Tuning a minibinder against adenosylcobinamide kinase

Our target is adenosylcobinamide kinase from Halomonadaceae, or possibly one domain of it: MQLFIGGACAGKRDVVAARFLKANWWQLDAAKPFSDSQQALVADTPLVLTGVLEWLGAALERDDNDALRQQWQSDMAALCQHADELNAPLIIIANEVGRGIVPMQPEQRRLRDLNGWFVQDATTQAEHVWYVRHGLVMAVK

We start from this 63-residue minibinder: SIDFAEMTEEEGLELIREMIENESPEAEEIMRQFLLYHIQNGRGFSEEMKELIDQFFEKYFLQ

Predicted complex (target, then binder):
């Protein structure tokens, strides 16, 4: 698995599109578990997952934080295994959420914390991690 | 080796400023370790830190 991280306007989509031609692009469905993305796997075809922050925001309404984290850890590991079995490169695009002005609402703080945990867990799972700024890319893992 | 866990925000800003000013061959590896540490600890960056990281990227990857 490869992880691309950066701010909202970092150019992550363009970088990934240039590196992984003819990829299958899948936006995570806010109404469904992370594992639903397995149905987008196609043999020998790169799979790019997007919409992580929006997915996390919707998932908070249904689950507590620990249960949600345990589930995505299991689902991400399973997705990586299935992608390897299909010789399908797996790519996740995630947002870096800054420490700027502190959000006033508890839900915004929870979402920031969950996104941080998701990025930590994705970094642990990834073989490569790329940090993207204004279309410029640095290998960090 | 640099201990990022004990580094204050001001020490981090100064480190990156020095890497931008001094075109050391070690600067890319230090930036890699700095970014990886913050990512692995689930920490975002302040706006001031983001501006310095942008300047580093422009200096080291546009040329």
């Amino acid at each position: 698995m490869q992880l691309f991280i950066g701010g909202a306007c970092a150019g992550k989509r363009d970088v990934v599109a240039a590196r992984f031609l003819k990829a299958n692009w899948w936006q995570l469905d806010a109404a469904k578990p992370f594992s639903d993305s397995q149905q987008a796997l196609v043999a020998d075809t790169p799979l790019v997952l997007t919409g992580v922050l929006e997915w996390l925001g919707a998932a908070l309404e249904r689950d507590d934080n620990d249960a949600l984290r345990q589930q995505w850890q299991s689902d991400m590991a399973a997705l990586c295994q299935h992608a390897d079995e299909l010789n399908a490169p797996l790519i996740i695009i995630a947002n870096e959420v800054g420490r700027g002005i502190v959000p006033m609402q508890p839900e915004q703080r929870r979402l920031r914390d969950l996104n941080g945990w998701f990025v930590q867990d994705a970094t642990t799972q990834a073989e490569h991690v790329w940090y993207v700024r204004h279309g410029l890319v640095m290998a960090v893992k | 080796s640099i201990d990022f866990a004990e580094m204050t925000e001001e020490e981090g800003l100064e480190l990156i400023r020095e890497m931008i000013e001094n075109e050391s061959p070690e600067a890319e590896e230090i930036m890699r370790q700095f970014l990886l540490y913050h990512i692995q600890n689930g920490r975002g960056f302040s706006e001031e830190m983001k501006e310095l990281i942008d300047q580093f990227f422009e200096k080291y990857f546009l040329q």

Every structure and binding effect here is computed rather than measured, and would need confirming at the bench.

Our first candidate swaps the binder's leucine 36 to tyrosine and isoleucine 53 to lysine, and the prediction flags a possible affinity loss. Position 36 moves from the target's Val140 to its Lys141. Lys53 still lies against target Arg133, and adds contact with Tyr131 and a salt bridge to Glu96. Partly burying a charge may cost more than the bridge repays, though either swap could be responsible. The start remains our working design.

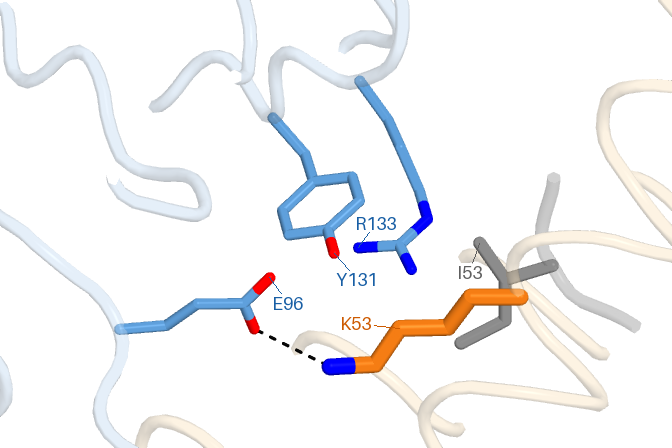
Binder isoleucine 53 to lysine beside target Glu96, Tyr131 and Arg133, with the old side chain gray, the new one orange and target residues blue. Each close-up shows one of several predicted models, with close polar atoms joined by dashes; the text follows the consensus of the predictions, so the two can differ.

What swapping aspartate 54 to tyrosine and phenylalanine 57 to tyrosine does, basically, is sharply reduce predicted binding. Position 54 gives up a salt bridge to target Arg133 and a hydrogen bond to His134 for simple packing. Phe57 nestles among the target's Tyr131, Arg133, Leu136 and Met138, whereas Tyr57 holds only Met138, perhaps because its hydroxyl suits this greasy patch poorly.

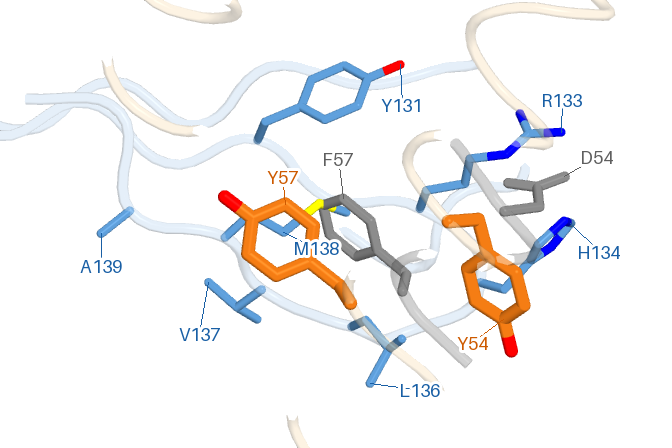
Binder phenylalanine 57 and aspartate 54, each to tyrosine, near target Tyr131, Arg133, His134 and Met138.

Checked in silico, glutamate 28 to tyrosine with arginine 32 to isoleucine looks like a wash. Both new side chains rest on target Met138, but position 32 loses its hydrogen bond to the backbone of target Val140. The trade may simply cancel out, and we keep neither swap.

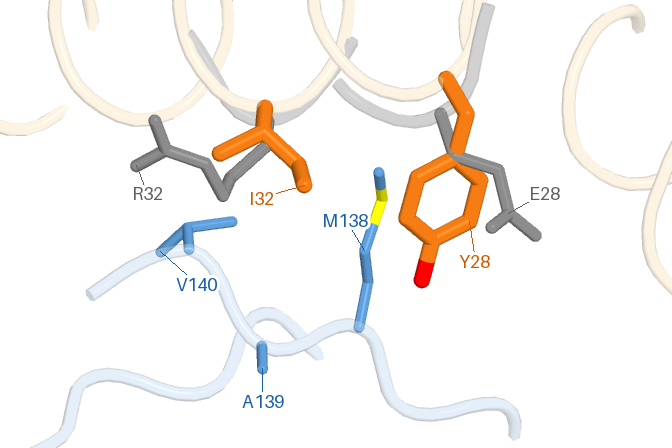
Binder arginine 32 to isoleucine and glutamate 28 to tyrosine, by target Met138, Ala139 and Val140.

For glycine 44 to tryptophan with aspartate 54 to glutamine, the computed flag is a possible drop in affinity. Trp44 spreads across the target's Glu96, Gly98, Gly116 and Val119, but lacks glycine's backbone hydrogen bond to Arg99. Neutral Gln54 offers target Arg133 a hydrogen bond in place of the salt bridge. The extra bulk apparently cannot make up for those losses.

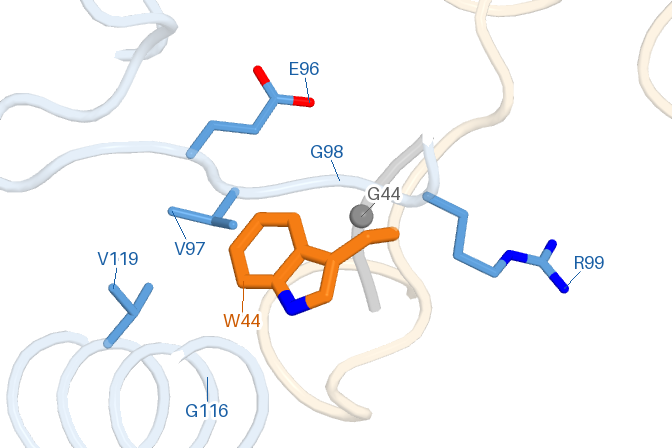
Binder glycine 44 to tryptophan, among target Glu96, Gly98, Arg99, Gly116 and Val119.

What glycine 42 to alanine and glycine 44 to alanine do together is boost predicted binding. In this binder loop, Ala42 settles onto target Gly116, which glycine only grazed, and Ala44 trades its backbone hydrogen bond for packing against target Val97 and Arg99. Methyl groups plausibly fill small gaps and stiffen the loop, outweighing binder Glu9's lost salt bridge to Arg99. This becomes the working design.

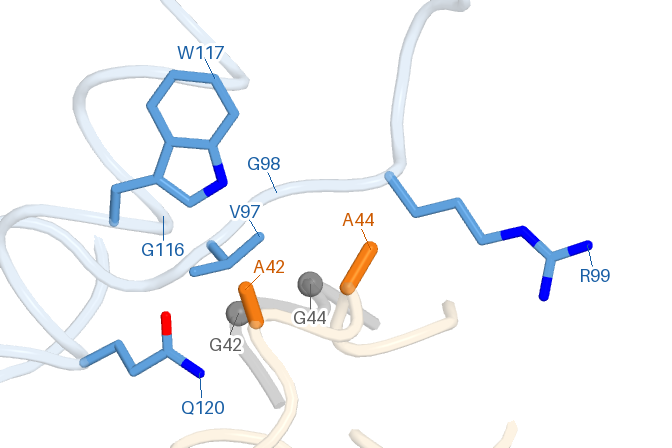
Binder glycines 42 and 44 to alanine, near target Val97, Arg99, Gly116 and Gln120.

We check glutamate 23 to leucine with isoleucine 39 to leucine in silico, and it looks like an upgrade. Position 23 has no lasting hold on the target either way. Leu39, in the second helix, keeps target Ile5 and releases Thr123. Elsewhere, binder Glu9 regains its bridge, Ala42 reaches target Gln120, and Ala44 shifts onto target Gly98. Leucine's shape may let the binder seat better, but we cannot separate the swaps. Both carry forward.

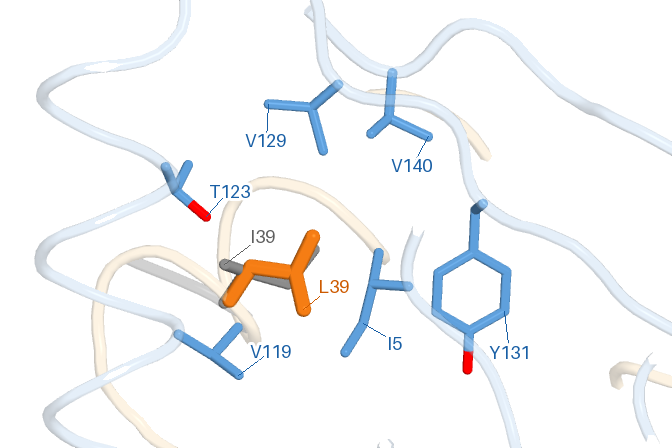
Binder isoleucine 39 to leucine, facing target Ile5, Thr123 and Tyr131.

On glutamate 47 to aspartate, phenylalanine 61 to tyrosine and leucine 62 to aspartate, the prediction flags a possible no-op for affinity. The shorter Asp47 largely withdraws from target Gly100 and Ile101. Tyr61 keeps target Leu136 and Met138, and Asp62 still meets Leu136, suggesting that the binder's tail tolerates polar groups. The working design stands.

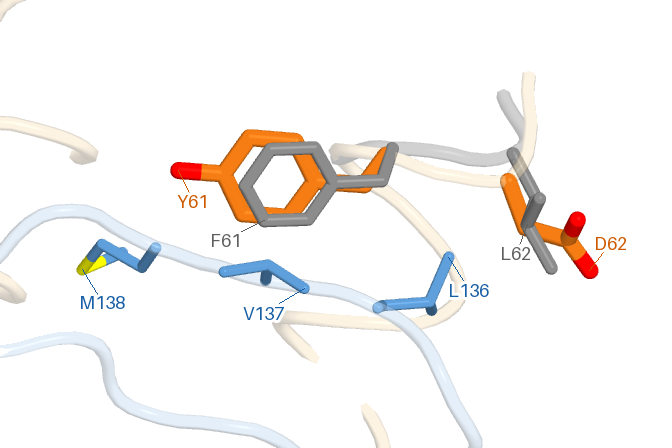
Binder phenylalanine 61 to tyrosine and leucine 62 to aspartate, along target Leu136, Val137 and Met138.

The basic effect of alanine 42 to glutamine with phenylalanine 45 to arginine is to cut expected binding severely. Gln42 loses alanine's close fit against target Gly116 and Gln120. Arg45 keeps the backbone hydrogen bond to target Arg99 and forms a salt bridge with Glu96, where phenylalanine used to pack. Pairing those charges is not enough to save this candidate.

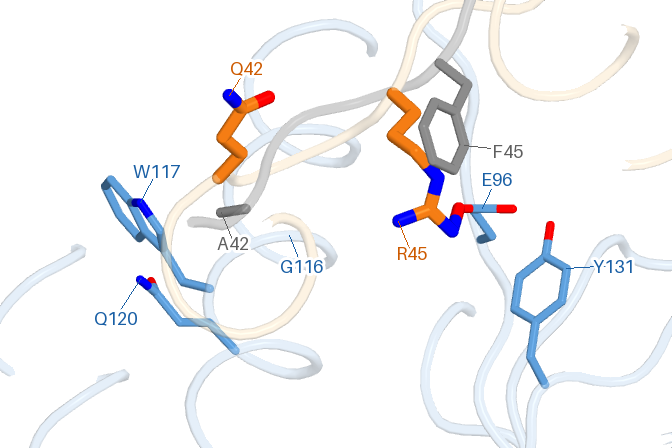
Binder phenylalanine 45 to arginine and alanine 42 to glutamine, near target Glu96, Gly116 and Gln120.

Checked computationally, glutamate 28 to glutamine, arginine 32 to tyrosine and phenylalanine 57 to aspartate look like a major downgrade. The binder cannot be placed reliably, so we have no new contacts to read. We can only suspect the cost of putting a charge where Phe57 covered target Leu136 and Met138, or of removing Arg32's bond to target Val140.

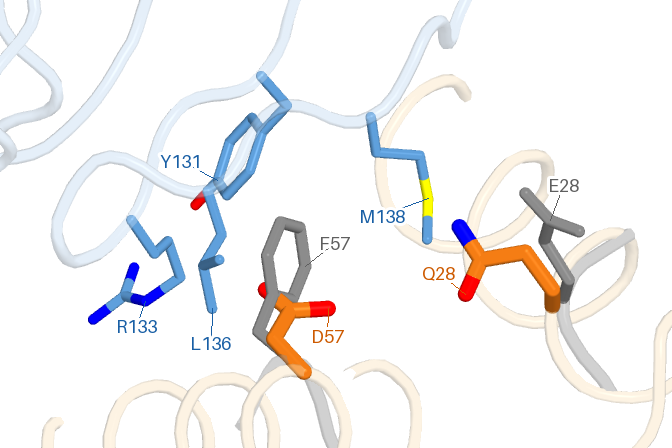
Binder phenylalanine 57 to aspartate and glutamate 28 to glutamine, laid onto the earlier pose by target Tyr131, Arg133, Leu136 and Met138.

Glutamate 9 to aspartate, phenylalanine 45 to arginine and serine 46 to glutamate draw a flag for a possible large loss of modelled affinity. The shorter Asp9 no longer bridges to target Arg99, Arg45 finds no stable partner, and Glu46 merely brushes target Val97, much as serine brushed Arg99. The binder's Ala42 and Ala44 also lose their packing, which suggests that the whole loop is dislodged.

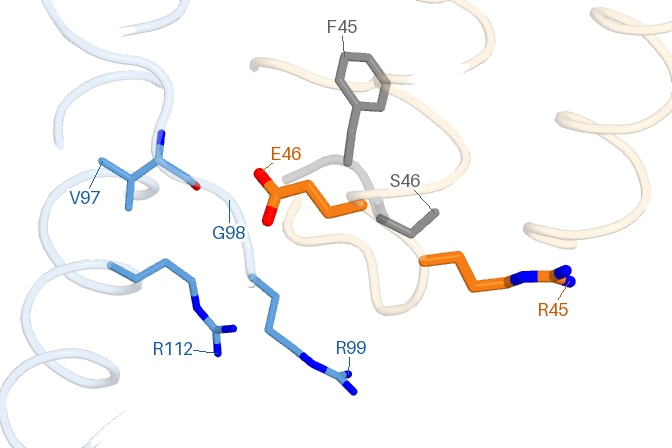
Binder phenylalanine 45 to arginine and serine 46 to glutamate near target Val97, Arg99 and Arg112, with the old binder laid onto the new pose.

What leucine 39 to threonine with phenylalanine 45 to lysine does is greatly weaken predicted binding. Thr39 keeps target Ile5 and adds Thr123, while Lys45 pairs with target Glu96 and retains the backbone bond to Arg99. The contacts alone don't explain the drop, though both swaps replace hydrophobic side chains with ones that are costlier to pull out of water.

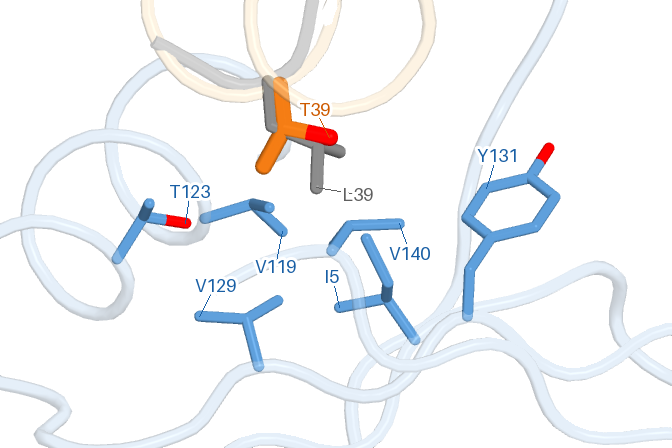
Binder leucine 39 to threonine, facing target Ile5, Thr123 and Tyr131.

We check leucine 39 to isoleucine, asparagine 41 to tyrosine and aspartate 54 to glutamate in silico, and they look like a steep downgrade. Ile39 picks up target Thr123 again, and position 41 still only skims target Gln120. Glu54 keeps the hydrogen bond to target His134 but loses the Arg133 salt bridge, so length may matter here as well as charge. Binder Phe45 also loses its backbone bond to target Arg99.

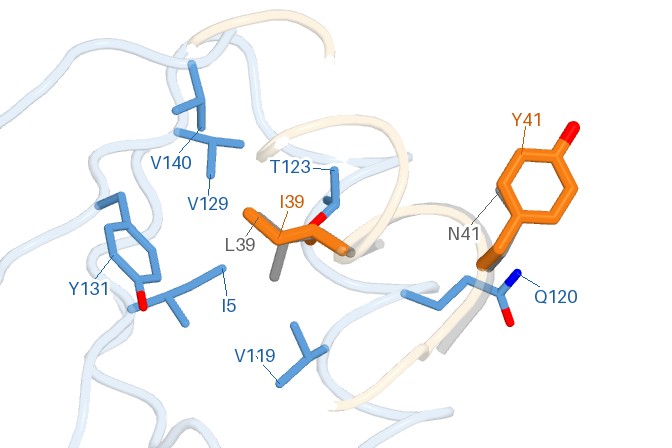
Binder leucine 39 to isoleucine and asparagine 41 to tyrosine, near target Ile5, Gln120 and Thr123.

For asparagine 41 to phenylalanine, serine 46 to methionine and phenylalanine 61 to leucine, the prediction flags a possible heavy affinity loss. Beforehand, Asn41 and Ser46 sit at the fringe of the interface, and Phe61 covers target Leu136 and Met138. Afterward, no trustworthy bound arrangement emerges, so the cause stays open.

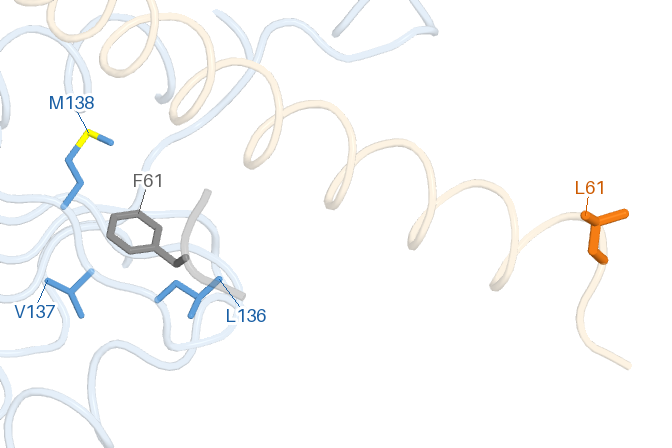
Binder phenylalanine 61 to leucine, laid onto the earlier pose beside target Leu136, Val137 and Met138.

What aspartate 54 to serine and phenylalanine 57 to asparagine do, basically, is lower computed binding a great deal. Ser54 still hydrogen-bonds to target His134 but has no charge for Arg133. Small, polar Asn57 scarcely reaches target Leu136 and Met138, which the ring covered. Both losses probably hurt.

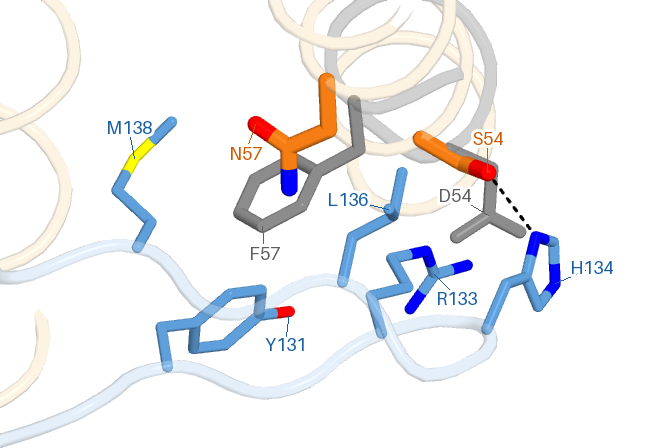
Binder phenylalanine 57 to asparagine and aspartate 54 to serine, by target Arg133, His134, Leu136 and Met138.

Checked in silico, tyrosine 60 to arginine, phenylalanine 61 to alanine and leucine 62 to alanine look like an upgrade. Where Tyr60 had no consistent contact, Arg60 hydrogen-bonds to the backbone of target Val137 and lies along Met138. Ala61 keeps only target Leu136, and Ala62 lets go of it. Arginine may take over the ring's packing while adding a polar anchor on the target's strand, although no candidate tests it alone. All three swaps join the working design.

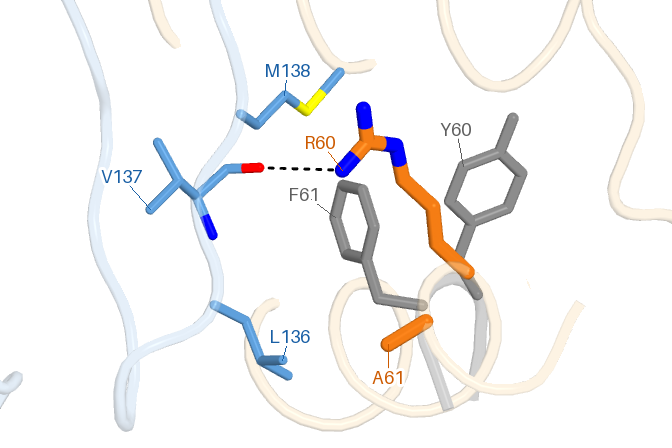
Binder phenylalanine 61 to alanine and tyrosine 60 to arginine, along target Leu136, Val137 and Met138.

On glycine 12 to isoleucine with alanine 42 to glycine, the computed flag is a possible affinity loss. Position 12 stays clear of the target, while Gly42 loosens the fit against target Gly116 and Gln120. That is consistent with a useful methyl group at 42, though Ile12 could also disturb the binder's own fold.

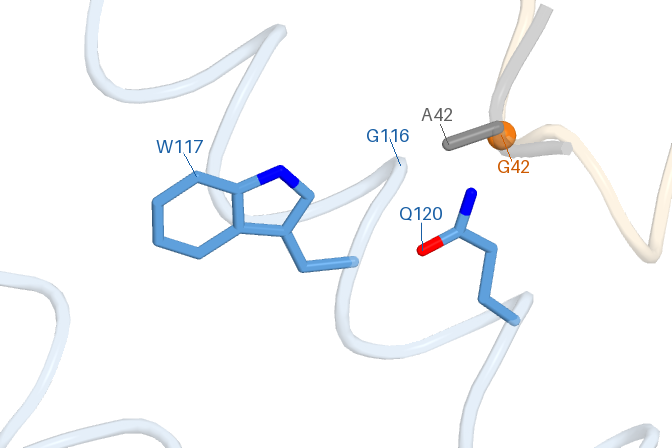
Binder alanine 42 to glycine, beside target Gly116, Trp117 and Gln120.

The net effect of alanine 5 to glycine, phenylalanine 45 to proline and lysine 50 to aspartate is to reduce predicted binding. Position 5 remains off the interface, and Pro45 touches target Glu96 while keeping the backbone bond to Arg99. Unlike the loosely engaged lysine, Asp50 forms a salt bridge with target Arg133, but it also sits near the negative Glu96. That repulsion may contribute, as may binder Asp54's lost bond to target His134.

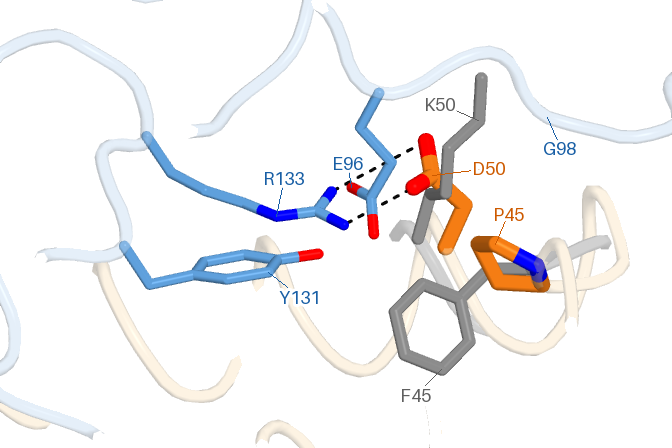
Binder phenylalanine 45 to proline and lysine 50 to aspartate, near target Glu96, Gly98 and Arg133.

We check threonine 8 to serine with methionine 19 to valine computationally, and it looks like a wash. Neither position engages the target before or after, which probably explains the indifference. We leave both swaps behind.

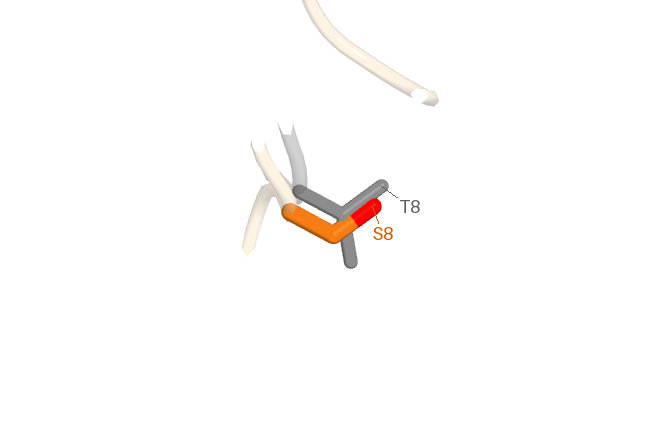
Binder threonine 8 to serine, with no target residue close enough to draw.

For leucine 13 to lysine, leucine 39 to methionine and lysine 50 to aspartate, the prediction flags a possible fall in affinity. Position 13 stays away from the target. Met39 adds target Val140 to Ile5 and Tyr131, and Asp50 bridges to target Arg99 and Arg133. However, the binder's Glu9, Ala44 and Phe45 all lose their bonds to Arg99, so the new pairing may displace a more valuable network.

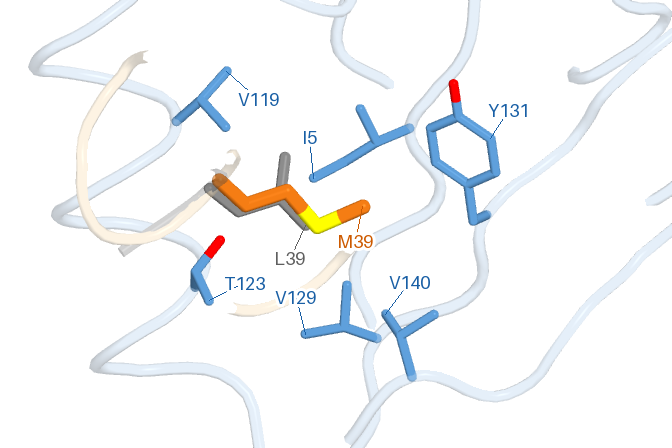
Binder leucine 39 to methionine, facing target Ile5, Tyr131 and Val140.

Our best design overall therefore carries Leu23, Leu39, Ala42, Ala44, Arg60, Ala61 and Ala62, and is predicted to bind far better than the start, with a confidently modelled interface: SIDFAEMTEEEGLELIREMIENLSPEAEEIMRQFLLYHLQNARAFSEEMKELIDQFFEKRAAQ

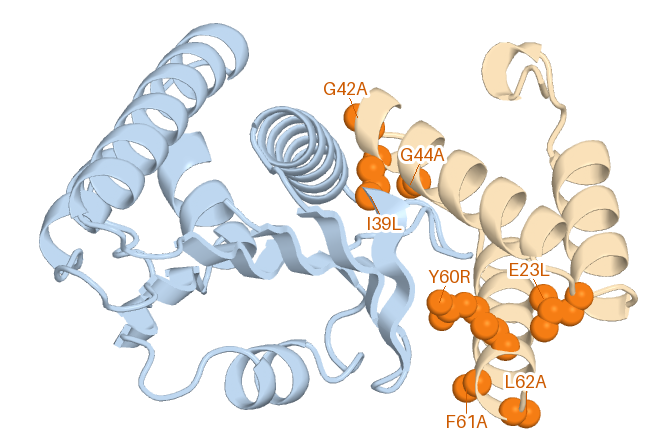
The final complex, with the target pale blue, the binder pale orange and side chains that differ from the start as orange spheres.

So what does this target want? Along its strands, the predictions favor hydrophobic cover: binder Phe57 over target Tyr131, Arg133, Leu136 and Met138, binder Leu39 against target Ile5 and Tyr131, and the binder's Met31 and Leu35 alongside. Around that core, they favor polar groups with a suitable reach. The short binder Asp54 meets target Arg133 and His134, while the binder's long Arg32 and Arg60 bond to the target backbone at Val140 and Val137. In the binder's loop, they favor small alanines at 42 and 44 and phenylalanine at 45, with the loop backbone and Glu9 together holding target Arg99.

The predictions discourage polar replacements for binder Phe57, positive charge or proline at 45, aspartate at 50, and giving up Asp54. Because the swaps come in groups, each of these lessons is an inference. Across the candidates, though, a new salt bridge or a bigger side chain is no guarantee of better predicted binding, and the gains come with Phe45, Asp54 and Phe57 left in place.